# Mutating a minibinder against inorganic pyrophosphatase

The target is an inorganic pyrophosphatase from Chlorobiaceae, an enzyme that splits pyrophosphate into phosphate. The binding site combines a helix end with nearby loops, offering both nonpolar and charged side chains.

Target sequence: MNFNPWHHVEIGKEQPHIVNAIIEISKGSKTKYELDKKTGMLKLDRVLFSSVFYPANYGFIPKTLGDDHDPLDIVVLSQCAIVPMCMVRARVVGVMRMIDHGEGDDKIIAVAEDDMSMSNIHNVDEISVHFNSELKHFFEEYKALEQKTVLVEDFQDADTAKEIVTRSIRNYQKTFGVAEEIRPVPVID

Starting binder, 63 residues: QSEAVEIYAKLDPDTLELAIEALAEEGGSEEQWDALEQVLREKGYERLARLAAERREEWRRRQ

The predicted pose of the binder on its target:
Amino acid sequence: MNFNPWHHVEIGKEQPHIVNAIIEISKGSKTKYELDKKTGMLKLDRVLFSSVFYPANYGFIPKTLGDDHDPLDIVVLSQCAIVPMCMVRARVVGVMRMIDHGEGDDKIIAVAEDDMSMSNIHNVDEISVHFNSELKHFFEEYKALEQKTVLVEDFQDADTAKEIVTRSIRNYQKTFGVAEEIRPVPVID
Amino acid sequence: QSEAVEIYAKLDPDTLELAIEALAEEGGSEEQWDALEQVLREKGYERLARLAAERREEWRRRQ
């Protein structure tokens, strides 16, 4: 298999508290990129037509399989836009739970561990109410398609988010049989 | 009916092909191969079922 960040990037030894996230879409972007699961390349899905922009960096957690049969989605808060395909250490602080076309669609909320401006955030209730509303509004509106059944629920706390991450890791392992090569003790994280 | 069968049954063909390649290259178990082949047969994915059988034989030779 050619390099594929979904399969070949380590989750991190501090999972589910801190995970490696692969950014697909930079904060402030109108371009919806997605990992192409088959090739491991980033694929342009569409350009958003509305006047909405991604309010935070957005991507996926490697070596996870969500309930929607894709890598688990993650929103990564930072002061800065982070370039697509960048690996970021992300501290899990909550989860935004959605119902999309009758299916559950969870988005992990995290902060960039290496952005000092985020060092005081450990749970989603420590993020400003204004930003949380902006994030909720974005996901309700960015699919301004003719069909809309997106329901965004209230955000859940860090403990709930970590349970979802853990479940997604187990689902991945059951599907692909790929544990990270967990025998070597990594010294690089 | 194992949890692996339930998961594989919900995956699209492109993701099932990735699972075949991952089990063959990175490792897997006879139980995972059994579940994957069962789902491929039940879904009628004949090309993927042949690919899985070929890759499973290759994986066994490396055990």

Every structure and outcome here comes from computation, not from an experiment.

Initially, the binder's first helix lies against target H69, K174 and T175. Its second helix covers target F176 and reaches M1, K37 and K38. Each mutant is built on the template, meaning the best design so far.

## L23V

Q: How does L23V fare against the target compared with the template?

A: It is predicted to fare worse. Binder L23, in helix 2, rests against target F176. With the shorter valine, the binder cannot be placed reliably, so lost packing is only a guess at the cause.

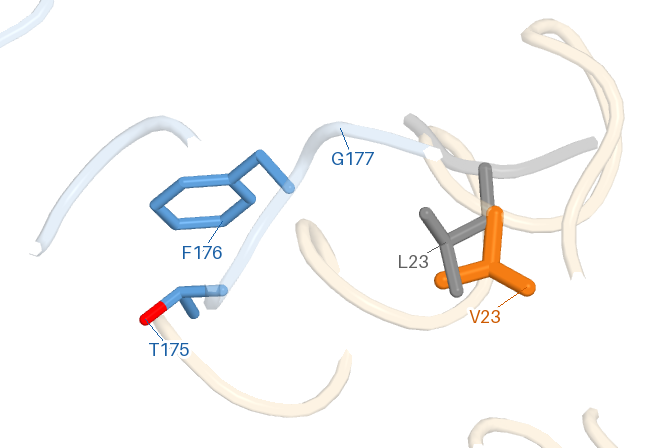
L23V near target T175, F176 and G177, with the old side chain gray, the new one orange and target residues blue. Here and below, any dashes link polar atoms that lie close in one sampled model; the text follows the consensus of the predictions, so the two can differ.

## K10S/L11T

Q: True or false: with K10S/L11T, predicted binding falls below the template's.

A: True. Binder K10, ending helix 1, and L11, in the following loop, both touch target H69. Two smaller polar residues leave the binding position uncertain, and their effects cannot be separated.

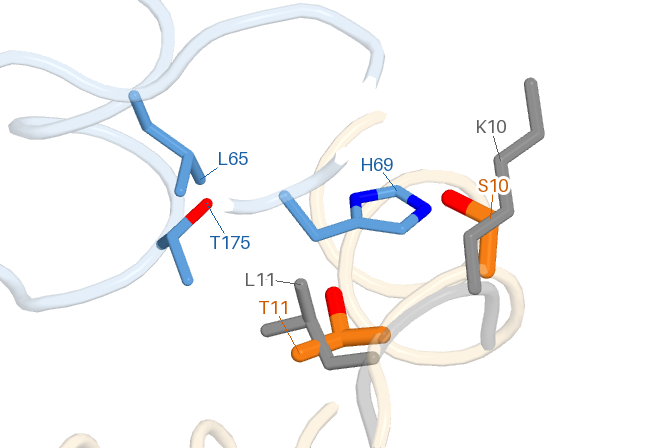
K10S/L11T beside target L65, H69 and T175.

## L11F

Q: Is predicted binding better after L11F, or not?

A: Better, yes, and this becomes the template. Leucine touches only target H69, while phenylalanine also reaches L65, T175 and F176. The broad ring seems to fit well enough to outweigh losses elsewhere, including the salt bridge from binder D12 to target K37.

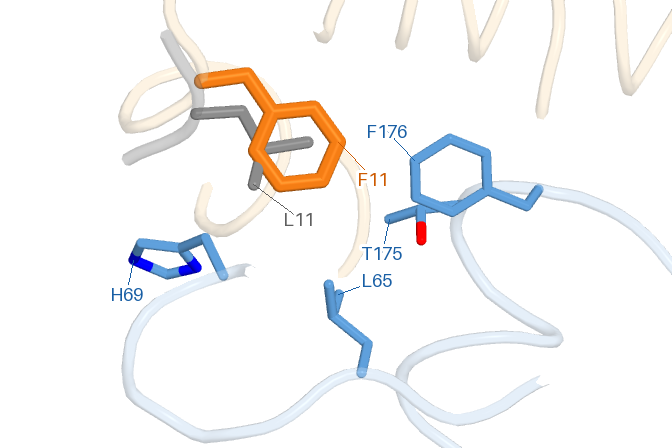
L11F among target L65, H69, T175 and F176.

## A4L/E26N

Q: Would A4L/E26N be preferred over the template for engaging the target?

A: Yes, it is predicted to bind better, and both mutations are kept. In helix 1, binder A4 only grazes target K174, whereas leucine lies against it. In helix 2, binder E26 has no stable partner in the template, but asparagine hydrogen-bonds to the target's F176 backbone and touches G177 and A179. Either change could explain the gain.

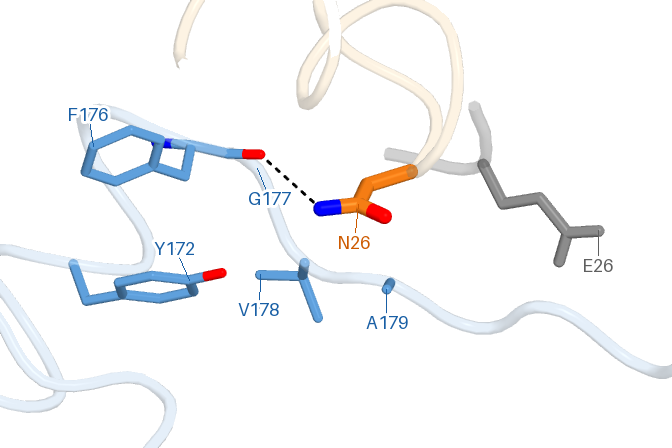
E26N with target F176, G177, V178 and A179.

## F11L/S29T

Q: How does F11L/S29T compare with the template?

A: Its predicted binding is far worse. Leucine at binder position 11 keeps target H69 but gives up L65, T175 and F176, and binder N26 loses its hydrogen bond. Binder loop position 29 makes no lasting contact either way, so the missing ring is the likelier cause.

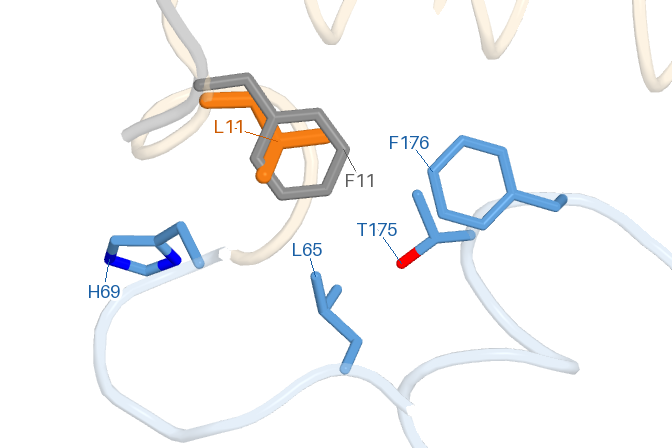
F11L beside target L65, H69, T175 and F176.

## L4D/L18A

Q: True or false: L4D/L18A is expected to bind less well than the template.

A: True, by a wide margin. Binder L4 leans on target K174, and L18, in helix 2, on target W6 and K37. The mutant has no dependable placement. Aspartate could in principle pair with the lysine, but removing two leucines plausibly costs too much nonpolar contact.

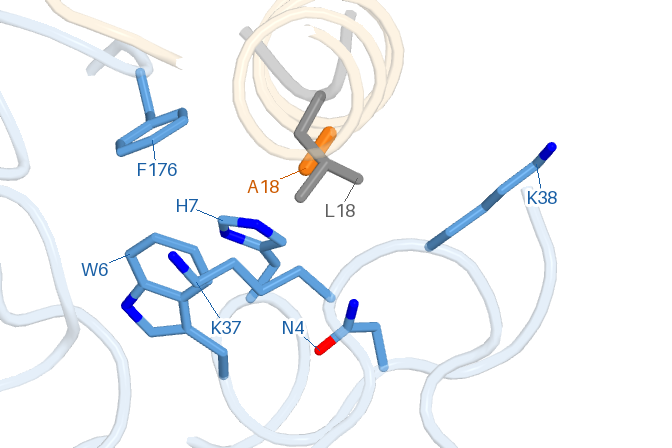
L18A near target W6, K37 and K38.

## A19M/E25V

Q: Does A19M/E25V improve predicted binding, or not?

A: It does not; it is far worse. In helix 2, binder A19 sits against target F176, and E25 hydrogen-bonds to target H8. Methionine may crowd the ring, and valine's side chain cannot form that bond, but the modelled complex is too uncertain to confirm either cause.

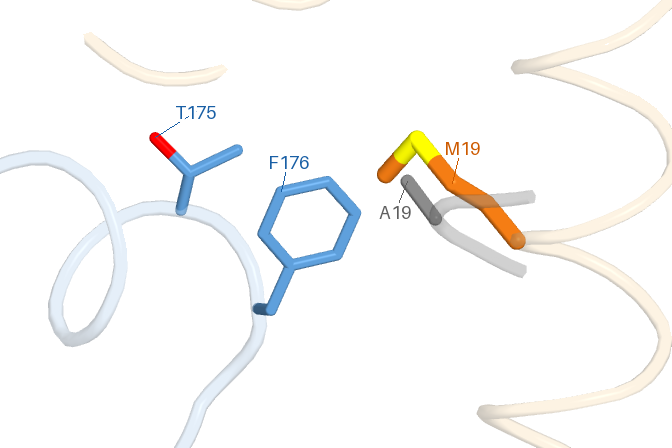
A19M beside target T175 and F176.

## Y8W/E17F

Q: Would Y8W/E17F be chosen over the template?

A: No, the template is predicted to bind far better. Binder Y8, in helix 1, touches target T175 and hydrogen-bonds to its backbone, while E17, in helix 2, merely brushes target K38. No reliable arrangement emerges for the mutant. Losing the tyrosine hydroxyl is a reasonable suspect, though not tested alone.

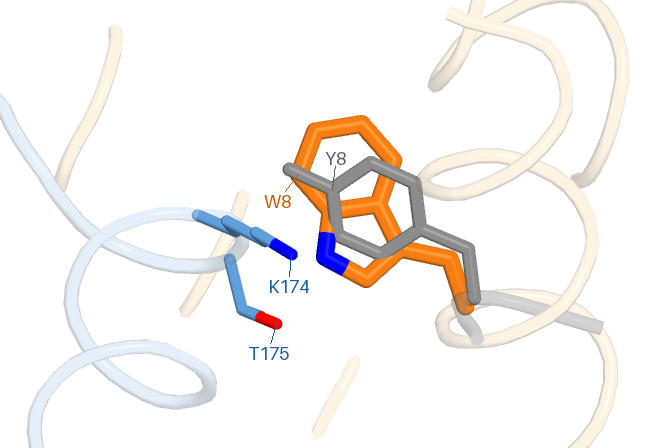
Y8W beside target K174 and T175.

## A22L/Q32N

Q: How does A22L/Q32N fare next to the template?

A: It is predicted to fare better, and both mutations carry forward. Binder A22, in helix 2, touches only target F176; leucine adds M1 and H7, apparently filling spare room. In helix 3, the shorter N32 keeps a hydrogen bond to the target's K174 backbone but drops the one to Q173. The added packing may drive the gain, which comes despite lost bonds to target K37.

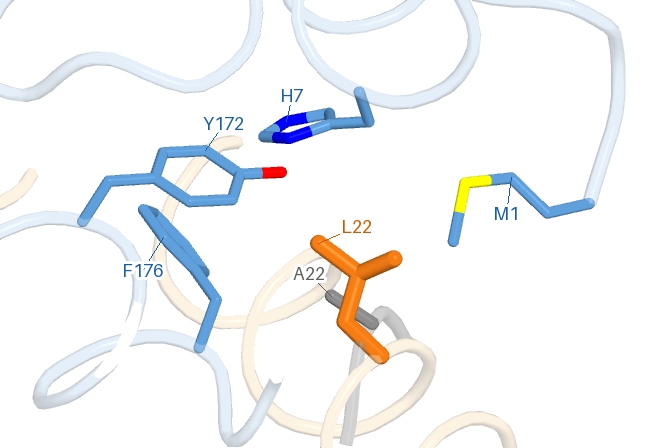
A22L among target M1, H7, Y172 and F176.

## F11I/T15L

Q: True or false: with F11I/T15L, modelled binding no longer matches the template's.

A: True, it is far weaker. Isoleucine gives up binder F11's packing and just skims target T175. In helix 2, leucine at position 15 keeps threonine's contact with target W6 and adds F176, which seemingly cannot compensate.

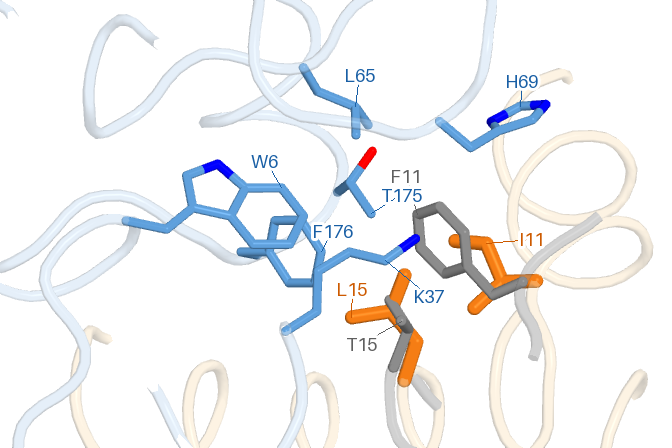
F11I/T15L with target W6, L65, H69, T175 and F176.

## L23V/R55K

Q: Is computed binding better after L23V/R55K, or not?

A: Better, yes, so the template takes both. Binder V23 touches target F176 as leucine does, and position 55, in helix 4, has no persistent contact before or after. A new backbone hydrogen bond joins binder G28 to target G177. Since L23V alone hurts the starting design, its effect may depend on the intervening mutations or on R55K.

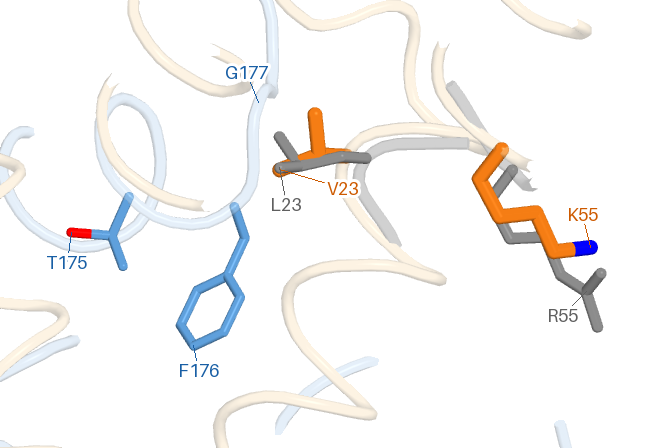
L23V/R55K, with target T175, F176 and G177.

## F11V/E25D

Q: Would F11V/E25D be preferred over the template?

A: No, predicted binding is about equal, and the template stays. Of binder F11's partners, valine retains only target H69, while position 25 loses a marginal touch on target M1. Binder D12 regains its salt bridge to target K37, and binder T15 meets target F176. These may compensate, but D12 also nears the like-charged target D70 and binder G28 loses its bond, so the contacts do not fully explain the tie.

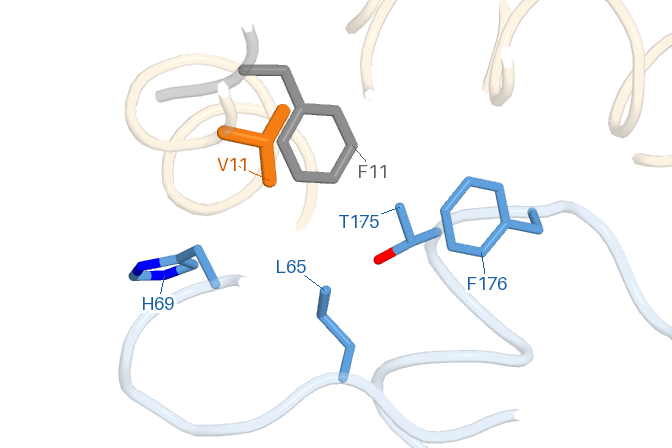
F11V beside target L65, H69, T175 and F176.

## K10S

Q: Briefly, how does K10S fare against the template?

A: About equally in the prediction, and it is not kept. Serine preserves lysine's contact with target H69 and adds a hydrogen bond to it. This hints that L11T is the costly half of K10S/L11T, although the templates differ.

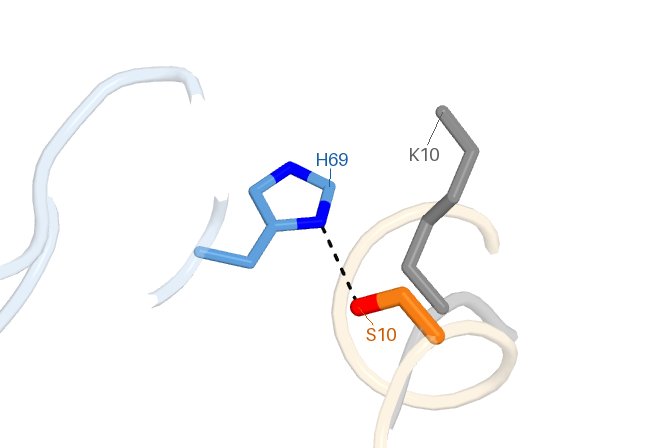
K10S beside target H69.

## L4P

Q: True or false: L4P is predicted to bind less well than the template.

A: True, far less well. Proline still touches target K174, and the only contact lost is between binder F11 and target L65. Proline lacks the backbone NH used in helical hydrogen bonds and restricts the backbone, so it may distort helix 1.

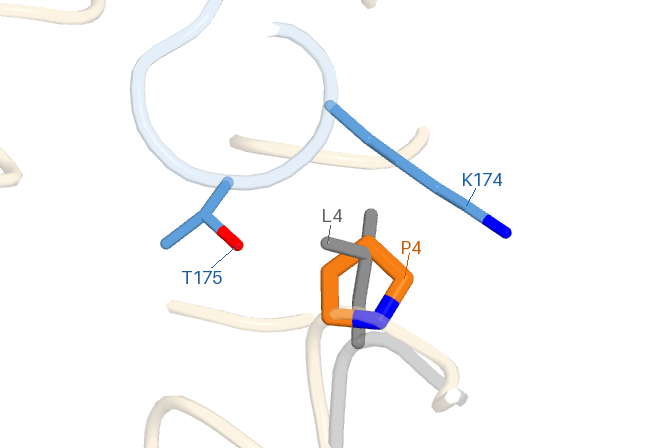
L4P beside target K174 and T175.

## D34A

Q: Is predicted binding better after D34A, or not?

A: Not better; it is about the same, and the template stands. Neither side chain at this position in binder helix 3 holds a target contact, which probably explains the tolerance.

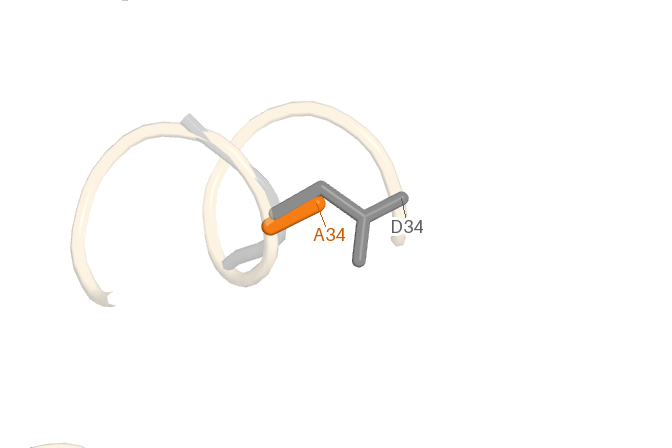
D34A, with no target residue close enough to draw.

## I7H/A19E

Q: Would I7H/A19E be favored over the template?

A: No, the template's computed binding is far better. Binder I7, in helix 1, lies against target T175, and binder A19 against target F176. The mutant cannot be positioned with confidence. Both nonpolar contacts receive polar replacements, and a larger, charged residue beside the ring may be especially costly.

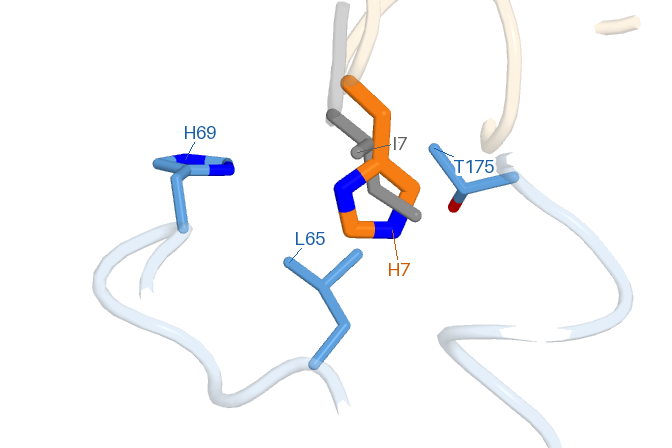
Binder mutation I7H near target L65, H69 and T175.

## The resulting design

The best design carries A4L/L11F/A22L/L23V/E26N/Q32N/R55K. It is predicted to bind far better than the start, with a confidently modelled interface.

Final sequence: QSELVEIYAKFDPDTLELAIELVAENGGSEENWDALEQVLREKGYERLARLAAEKREEWRRRQ

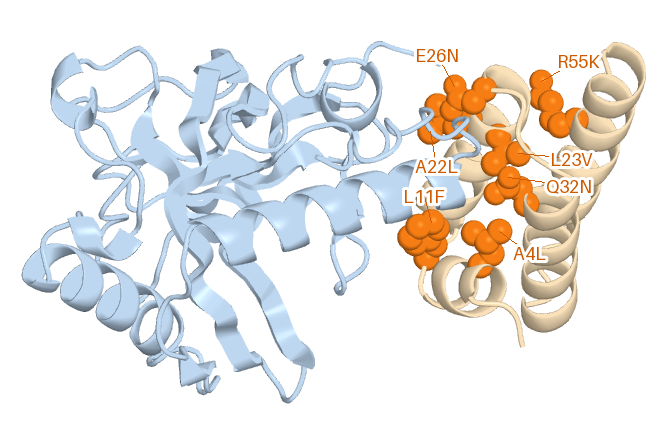
The final complex, with the target pale blue, the binder pale orange and side chains that differ from the start as orange spheres.

## What this target wants

The predictions favor nonpolar cover for target F176, supplied by binder F11, A19, L22 and V23. Phenylalanine at position 11 is the only gain isolated by a single mutation, although F11V/E25D shows that a design can do about as well without it. Leucine at 22 extends the patch to target M1 and H7, while valine's merit at 23 appears to depend on context.

Around that patch, the favored design hydrogen-bonds to the target's backbone: binder N32 to K174, Y8 to T175, N26 to F176 and G28 to G177. Binder L4 and I7 add nonpolar contact with target K174 and T175, and the acidic E3 and D14 pair with target K174 and K38.

Serine at binder position 10 and alanine at 34 are tolerated, but the predictions argue against proline at 4. With less certainty, because the mutations come in pairs, they also discourage enlarging A19, replacing Y8, trimming L18, or putting polar residues at 4, 7 or 11.